Side-chain changes in a nanobody against a DUF5611 domain-containing protein

The target is a DUF5611 domain-containing protein: MQEYKLKRGFKPETDRIHECLKEAFPSEIKEEDGKFVTSYGVLSKITVWIEGKKLAVDTESDTSMTDDELILDSNKRFRDFLYAATGYTAKERLKQAKKEVSK

The starting nanobody, numbered sequentially rather than by an antibody scheme: QVQLVESGGGLVQAGGSLRLSCAASRYTDSIKIMAWFRRAPGKEREFVAAILVKTGITYYADSVKGRFTISRDHAKNTVSLQMNSLRPEDTAVYYCAISKTLPLFDEELFYDYWGQGTRVTVSA

Co-folded model of the target and the binder:
């Protein structure tokens, strides 16, 4: 499970996060215990929710998958989701994670 | 808790080869990906190569495709990086990393355990 800060203007609202999931993944999204759950490709389970003012994300993977193109597409879609939901690039998210650990 | 120890770094002339090795202190079925990252002087740590433990599928950064080969020893506790046709821009400290999940394999945020690194210097 990882928690992500949201860029200014990217509100911690469940409807917005739900829409980000719909745009990133073609799969059906289910709501379970206040969290959104879906799956795609190598990601056998993707669970997202709002924790305070942050985005929380948990993933499970199909480690036996051999379809290389589907693995790569799964990663691309997940990266696209994180960018859409947080407003931050992968490099920016890494910098923020390092800043929190160092404090 | 897994400890990782890299070896095989050193000084080599451009066009030369080196083989890096990484030993994990213990194997567990929870290890899903083994990878190499590197940090060049004054730069951020960047992805080099990854191998999916169960399937053996490999991925490479564009800058090393065709020159570097990641492989896993059948003893299942080591991962190696064969580095051929080395260039001065390959000069870096190389880090072994392990993920217990299938993350975005090219992003260091998704790796759980890291080695201390081994230095590779490629002279012109």

None of these binders has been made or assayed, so all structures and binding effects are predictions.

Round 1 applies K54V + E108D to the starting binder. K54, in CDR2, rests against target loop residues T63 and S64, while E108, in CDR3, touches target L94 and forms a salt bridge with target K98. The result is a large predicted loss, and the start remains the running best. The variant cannot be placed reliably on the target. Both side chains become shorter, so they may no longer reach their partners.

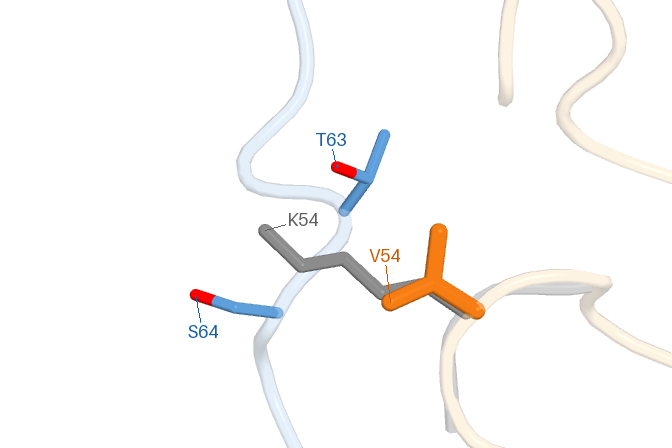
K54V near target T63 and S64, overlaid on the starting pose, with the old side chain gray, the new one orange and target residues blue. Only one of the repeated predictions is pictured each time, with dashes for its possible hydrogen bonds; the text follows the consensus of the predictions, so the two can differ.

Round 2 makes two CDR3 changes, L102F + F110Y. L102 lies against target V42, S61 and T63, with a backbone hydrogen bond to S61, and F110 touches target Q2 and F78. A predicted gain makes this the running best. F102 keeps the V42 and S61 interactions and trades T63 for target I71, while Y110 exchanges its packing for a hydrogen bond to target Y4. The larger nonpolar surface at 102, the new hydroxyl at 110, or both could be responsible.

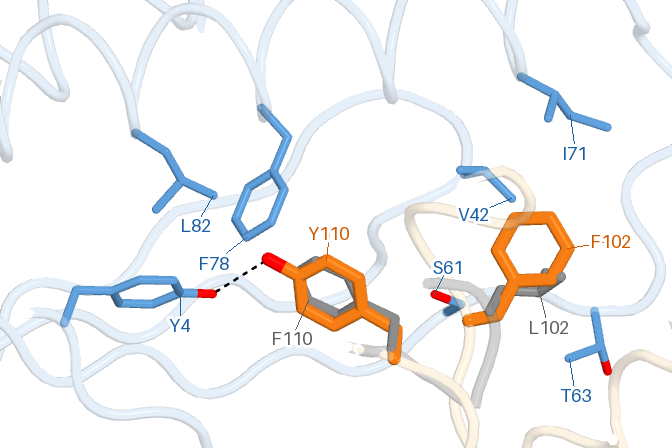
L102F + F110Y among target Y4, V42, S61, T63, I71 and F78.

Round 3 tries F102T + L109I. The F102 ring meets target V42, S61 and I71, and L109, also in CDR3, contacts target Q2 and L94. The pair brings a large predicted loss and is dropped. No dependable binding pose emerges. Threonine probably covers too little of the ring's site, and both replacements branch near the backbone, which could distort the loop.

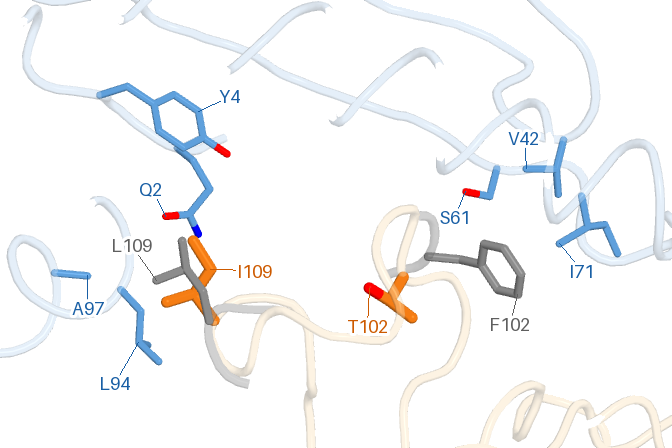
F102T + L109I with target Q2, V42, S61, I71 and L94.

Round 4 combines K32R + F102I. K32, in CDR1, touches target T63, close to where F102 meets target V42, S61 and I71. The predicted loss is large. R32 still touches T63, and I102 shifts from I71 to T63, losing the backbone hydrogen bond to S61. That bond may matter more than the new links from binder L104 to target N75 and binder E107 to target R93.

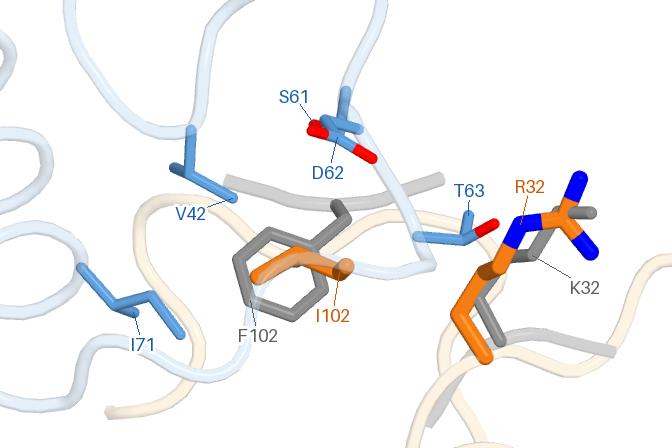
K32R + F102I beside target V42, S61, T63 and I71.

Round 5 introduces K32D + P103L. K32 sits against target T63, while P103, in CDR3, touches target L43 and F78 and hydrogen-bonds through its backbone to target N75. This yields a predicted gain, and both changes join L102F + F110Y in the running best. D32 stays on T63, L103 keeps only F78, and binder F102 picks up T63. Binder T55 leaves target T66, and binder Y59 loses a hydrogen bond to target D68, though it has one to that residue's backbone. These contacts do not explain the gain. Removing proline's constraint may let the loop settle better, but the charge reversal at 32 could also contribute.

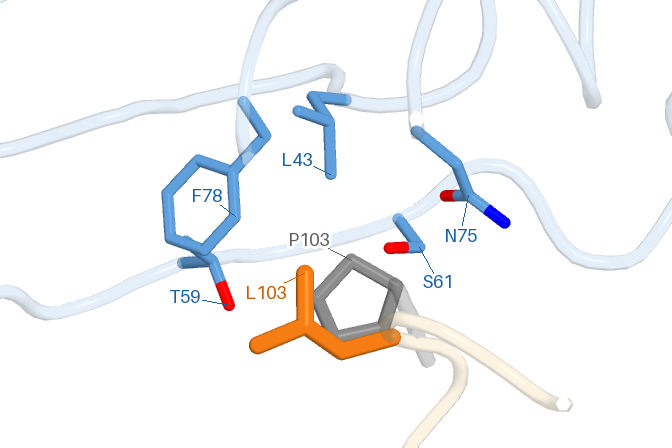
P103L with target L43, T59, S61, N75 and F78.

Round 6 tests I57D + L109D. I57, in CDR2, lies along target T66 and D68, and L109 rests on target L94. A large predicted loss follows, with no trustworthy pose. Burying a carboxylate in place of a nonpolar side chain is generally costly, and target D68 may also repel an aspartate at 57.

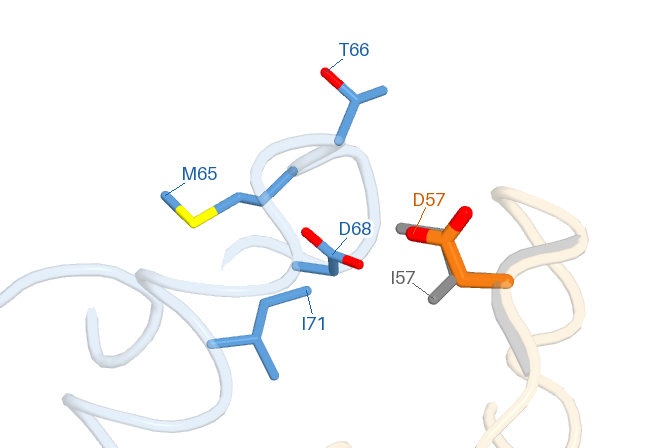
I57D overlaid on the earlier pose, near target M65, T66, D68 and I71.

Round 7 brings in Y59K + E107W. Y59, in CDR2, contacts target helix residues D68 and L72 and hydrogen-bonds to the D68 backbone. E107, in CDR3, forms a salt bridge with target R79. Together the changes give a large predicted loss. The new contacts are uncertain, but lysine lacks tyrosine's flat ring and tryptophan has no negative charge, so two anchors may be weakened at once.

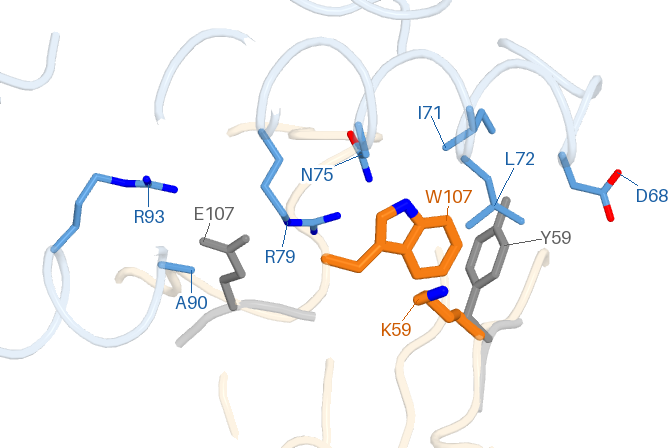
Y59K + E107W with target D68, L72, R79 and R93.

Round 8 pairs T55I + F102Y. T55, in CDR2, touches target S64, and F102 covers target V42, S61 and T63. The variant shows a large predicted loss. I55 moves to target T66, and Y102 adds hydrogen bonds to target N75 and the T63 backbone but no longer packs against S61. Farther away, binder E108 loses its salt bridge with target K98. The added hydrogen bonds apparently do not repay what is given up.

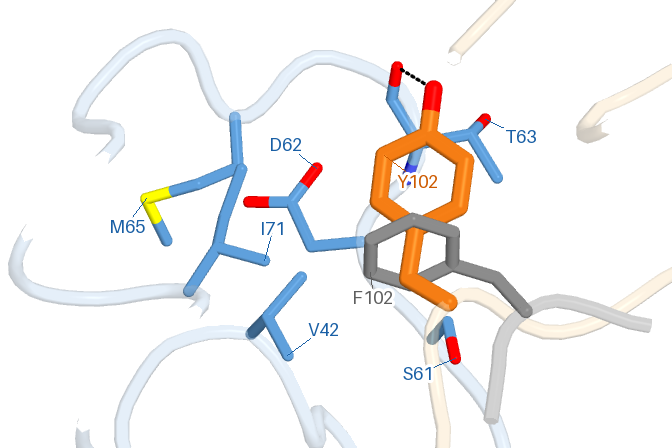
F102Y beside target V42, S61, T63 and I71.

Round 9 makes L52I + L109K. L52, in CDR2, only grazes target I71, while L109 leans on target L94. Here the predicted loss is large, and the binder's placement is unresolved. Lysine may suit the nonpolar L94 contact poorly, especially with target K98 one helical turn away, although an effect of L52I cannot be excluded.

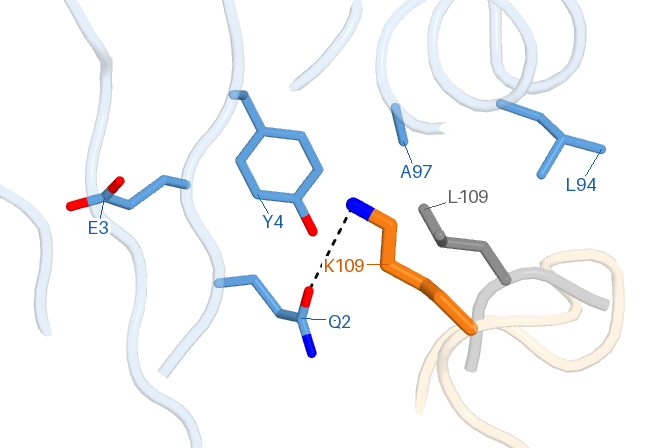
L109K near target Q2, Y4, L94 and A97.

Round 10 changes two CDR3 neighbors with L103M + L104T. Both leucines touch target F78, and L104 also meets N75 and R79 on the same target helix. The outcome is a large predicted loss, without a reliable complex to inspect. Small, polar threonine probably covers this helix face less well, and methionine's flexibility may add a cost.

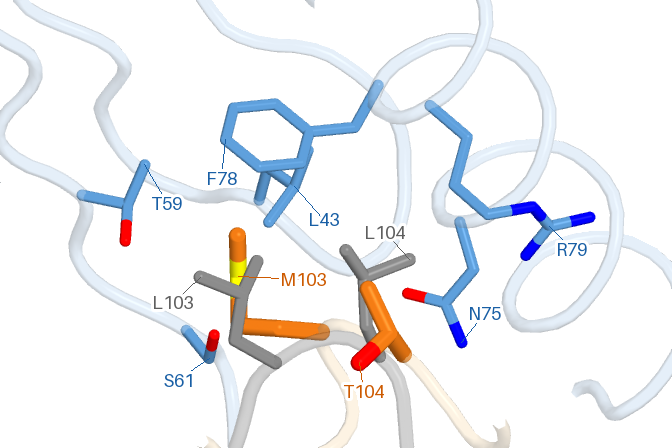
L103M + L104T with target L43, N75, F78 and R79.

Round 11 tries K54S + E108Y. K54 now touches target T63, and E108 lies against target L94 while pairing with target K98. This produces a large predicted loss and no clear pose. Tyrosine cannot form the salt bridge, and serine may fall short of T63. As in round 1, the two positions change together, so their effects cannot be separated.

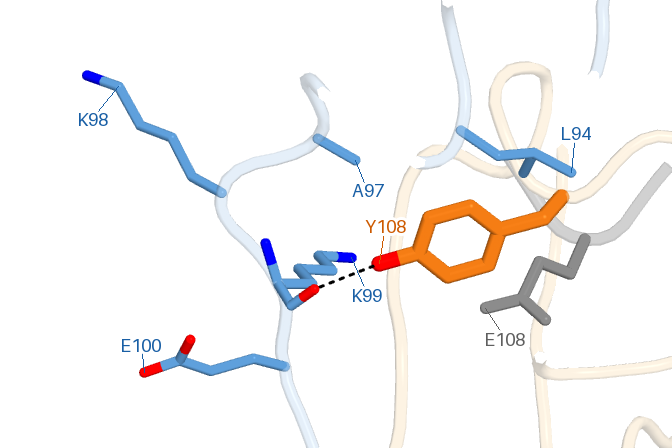
E108Y near target L94, A97 and K98.

Round 12 applies F102G + L103K. F102 spans target V42, S61 and T63, and L103 contacts target F78. The predicted loss is again large, and no convincing arrangement is found. Glycine removes the side chain altogether and lysine brings a charge to a nonpolar spot, likely undermining the center of the interface.

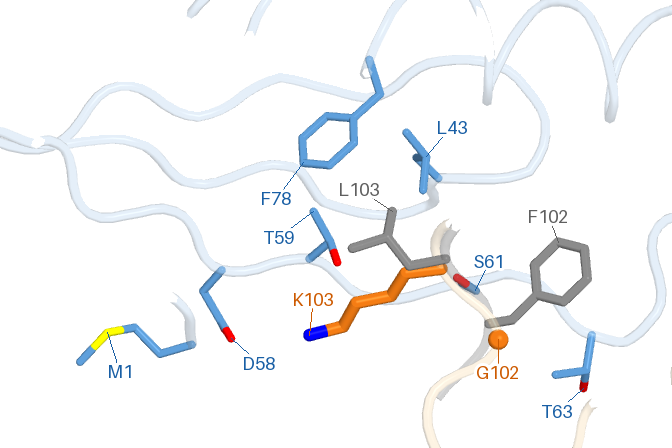
F102G + L103K with target L43, S61, T63 and F78.

Round 13 tests L103I + L104F. The two leucines share target F78, with L104 also reaching target N75 and R79. A predicted loss results, milder than the earlier ones, and the running best stays. I103 adds target L43 and T59, and F104 adds target L82, so lost contacts are not the explanation. Staying large and nonpolar may limit the damage, while the new shapes may fit with more strain.

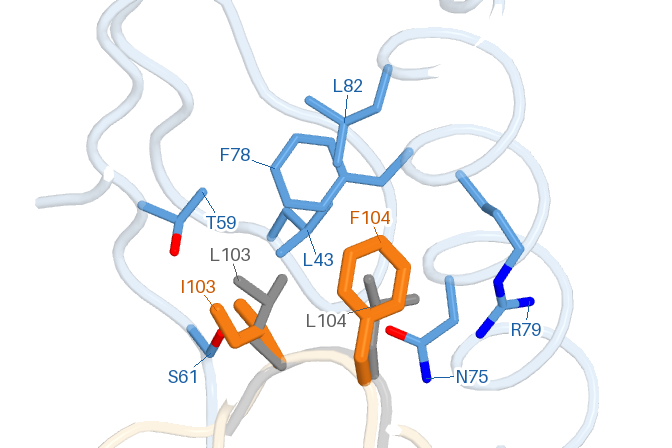
L103I + L104F among target L43, T59, N75, F78, R79 and L82.

Round 14 combines K54L + L104I. K54 borders target T63, and L104 sits across target N75, F78 and R79. These changes lead to a large predicted loss. L54 shifts to target S64, and I104 retains only F78. Isoleucine is the same size as leucine, which suggests that the branch point matters here, though K54L may share the blame.

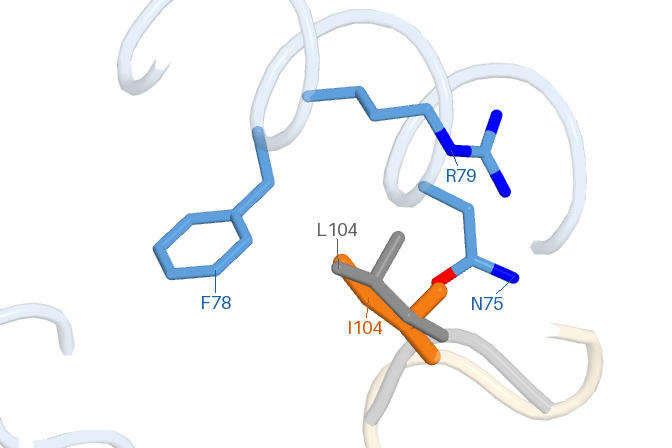
L104I beside target N75, F78 and R79.

Round 15 introduces L103A + E107Y. L103 rests on target F78, and E107 pairs with target R79. The variant suffers a large predicted loss, and its position on the target is uncertain. Alanine may be too short to reach F78, and neutral tyrosine cannot replace the charge pairing.

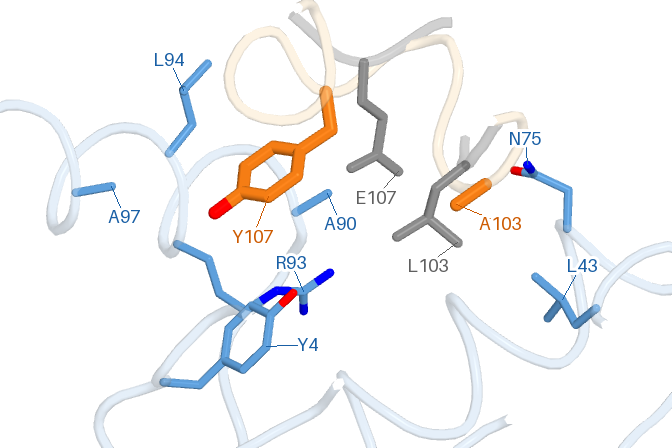
L103A + E107Y with target L43, N75, A90 and R93.

Round 16 makes F102Y + E107D. F102 contacts target V42, S61 and T63 and has its backbone bond to S61, while E107 bridges to target R79. Though both changes are conservative, the predicted loss is large. Y102 bonds to the T63 backbone instead of to S61, and D107 leaves R79 and merely brushes target A90. Aspartate seems too short for the salt bridge, and the added hydroxyl may pull the loop out of position.

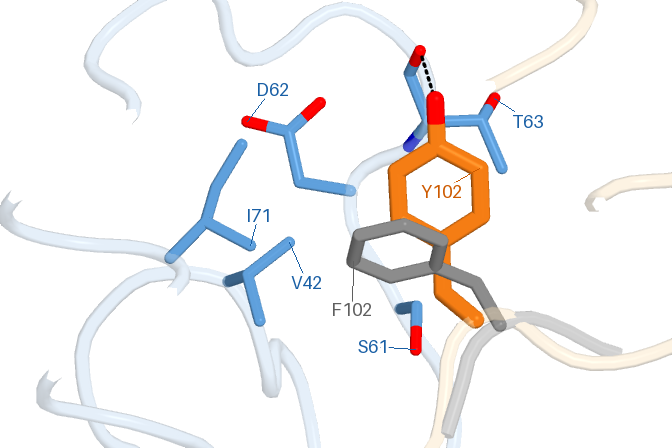
F102Y near target V42, S61, D62 and T63.

Round 17 pairs Y59L + L104Y. Y59 engages target D68 and L72, and L104 meets target N75, F78 and R79 farther along the helix. A large predicted loss leaves the running best unchanged. No pose is firm enough to interpret, but leucine cannot supply the hydroxyl at 59, and tyrosine may be too bulky or polar at 104.

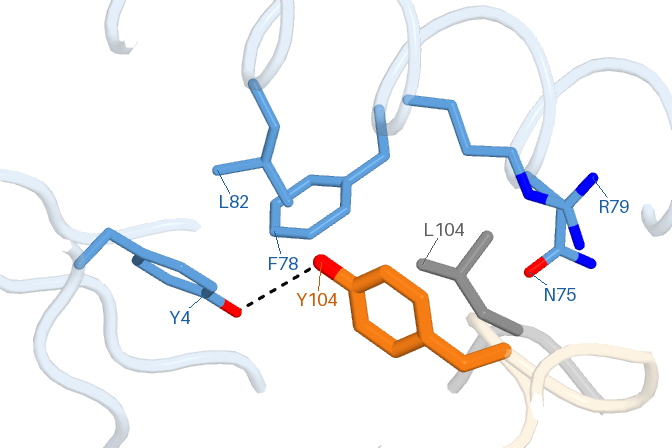
L104Y with target N75, F78, R79 and L82.

The best design overall comes from round 5 and carries K32D + L102F + P103L + F110Y. It has a confidently modelled interface and a large predicted gain over the start.

Its sequence is: QVQLVESGGGLVQAGGSLRLSCAASRYTDSIDIMAWFRRAPGKEREFVAAILVKTGITYYADSVKGRFTISRDHAKNTVSLQMNSLRPEDTAVYYCAISKTFLLFDEELYYDYWGQGTRVTVSA

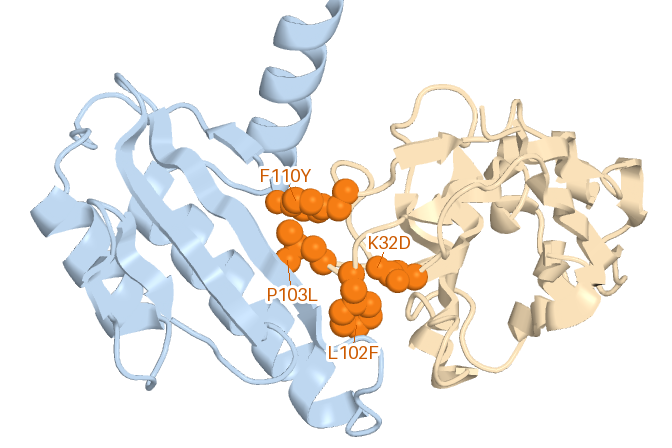
The whole final complex, with the target pale blue, the binder pale orange and side chains that differ from the start as orange spheres.

Against this target, the predictions favor a CDR3 with a precisely shaped nonpolar center. That means phenylalanine at 102, over target V42, S61 and T63 with its backbone bonded to S61, and leucines at 103 and 104 against target F78. Leucine at 109 covers target L94, and tyrosine at 110 offers a hydrogen bond to target Y4. Around this center they favor glutamates at 107 and 108, long enough to reach target R79 and K98. Binder F105 and D106 contact target L72 and R79, respectively, but are never varied.

Outside CDR3, the favored design holds target D68 with binder I57 and Y59, and meets the target loop at T63 and S64 with binder D32, K54 and T55.

The predictions disfavor charges at 57, 59, 103 or 109, shorter or aromatic replacements for the two glutamates, and small, beta-branched or hydroxyl-bearing side chains at 102 and 104. Because every round changes two residues, these preferences are inferred from pairs. Overall, keeping side-chain shape, reach and charge pairing appears to count for more than adding contacts.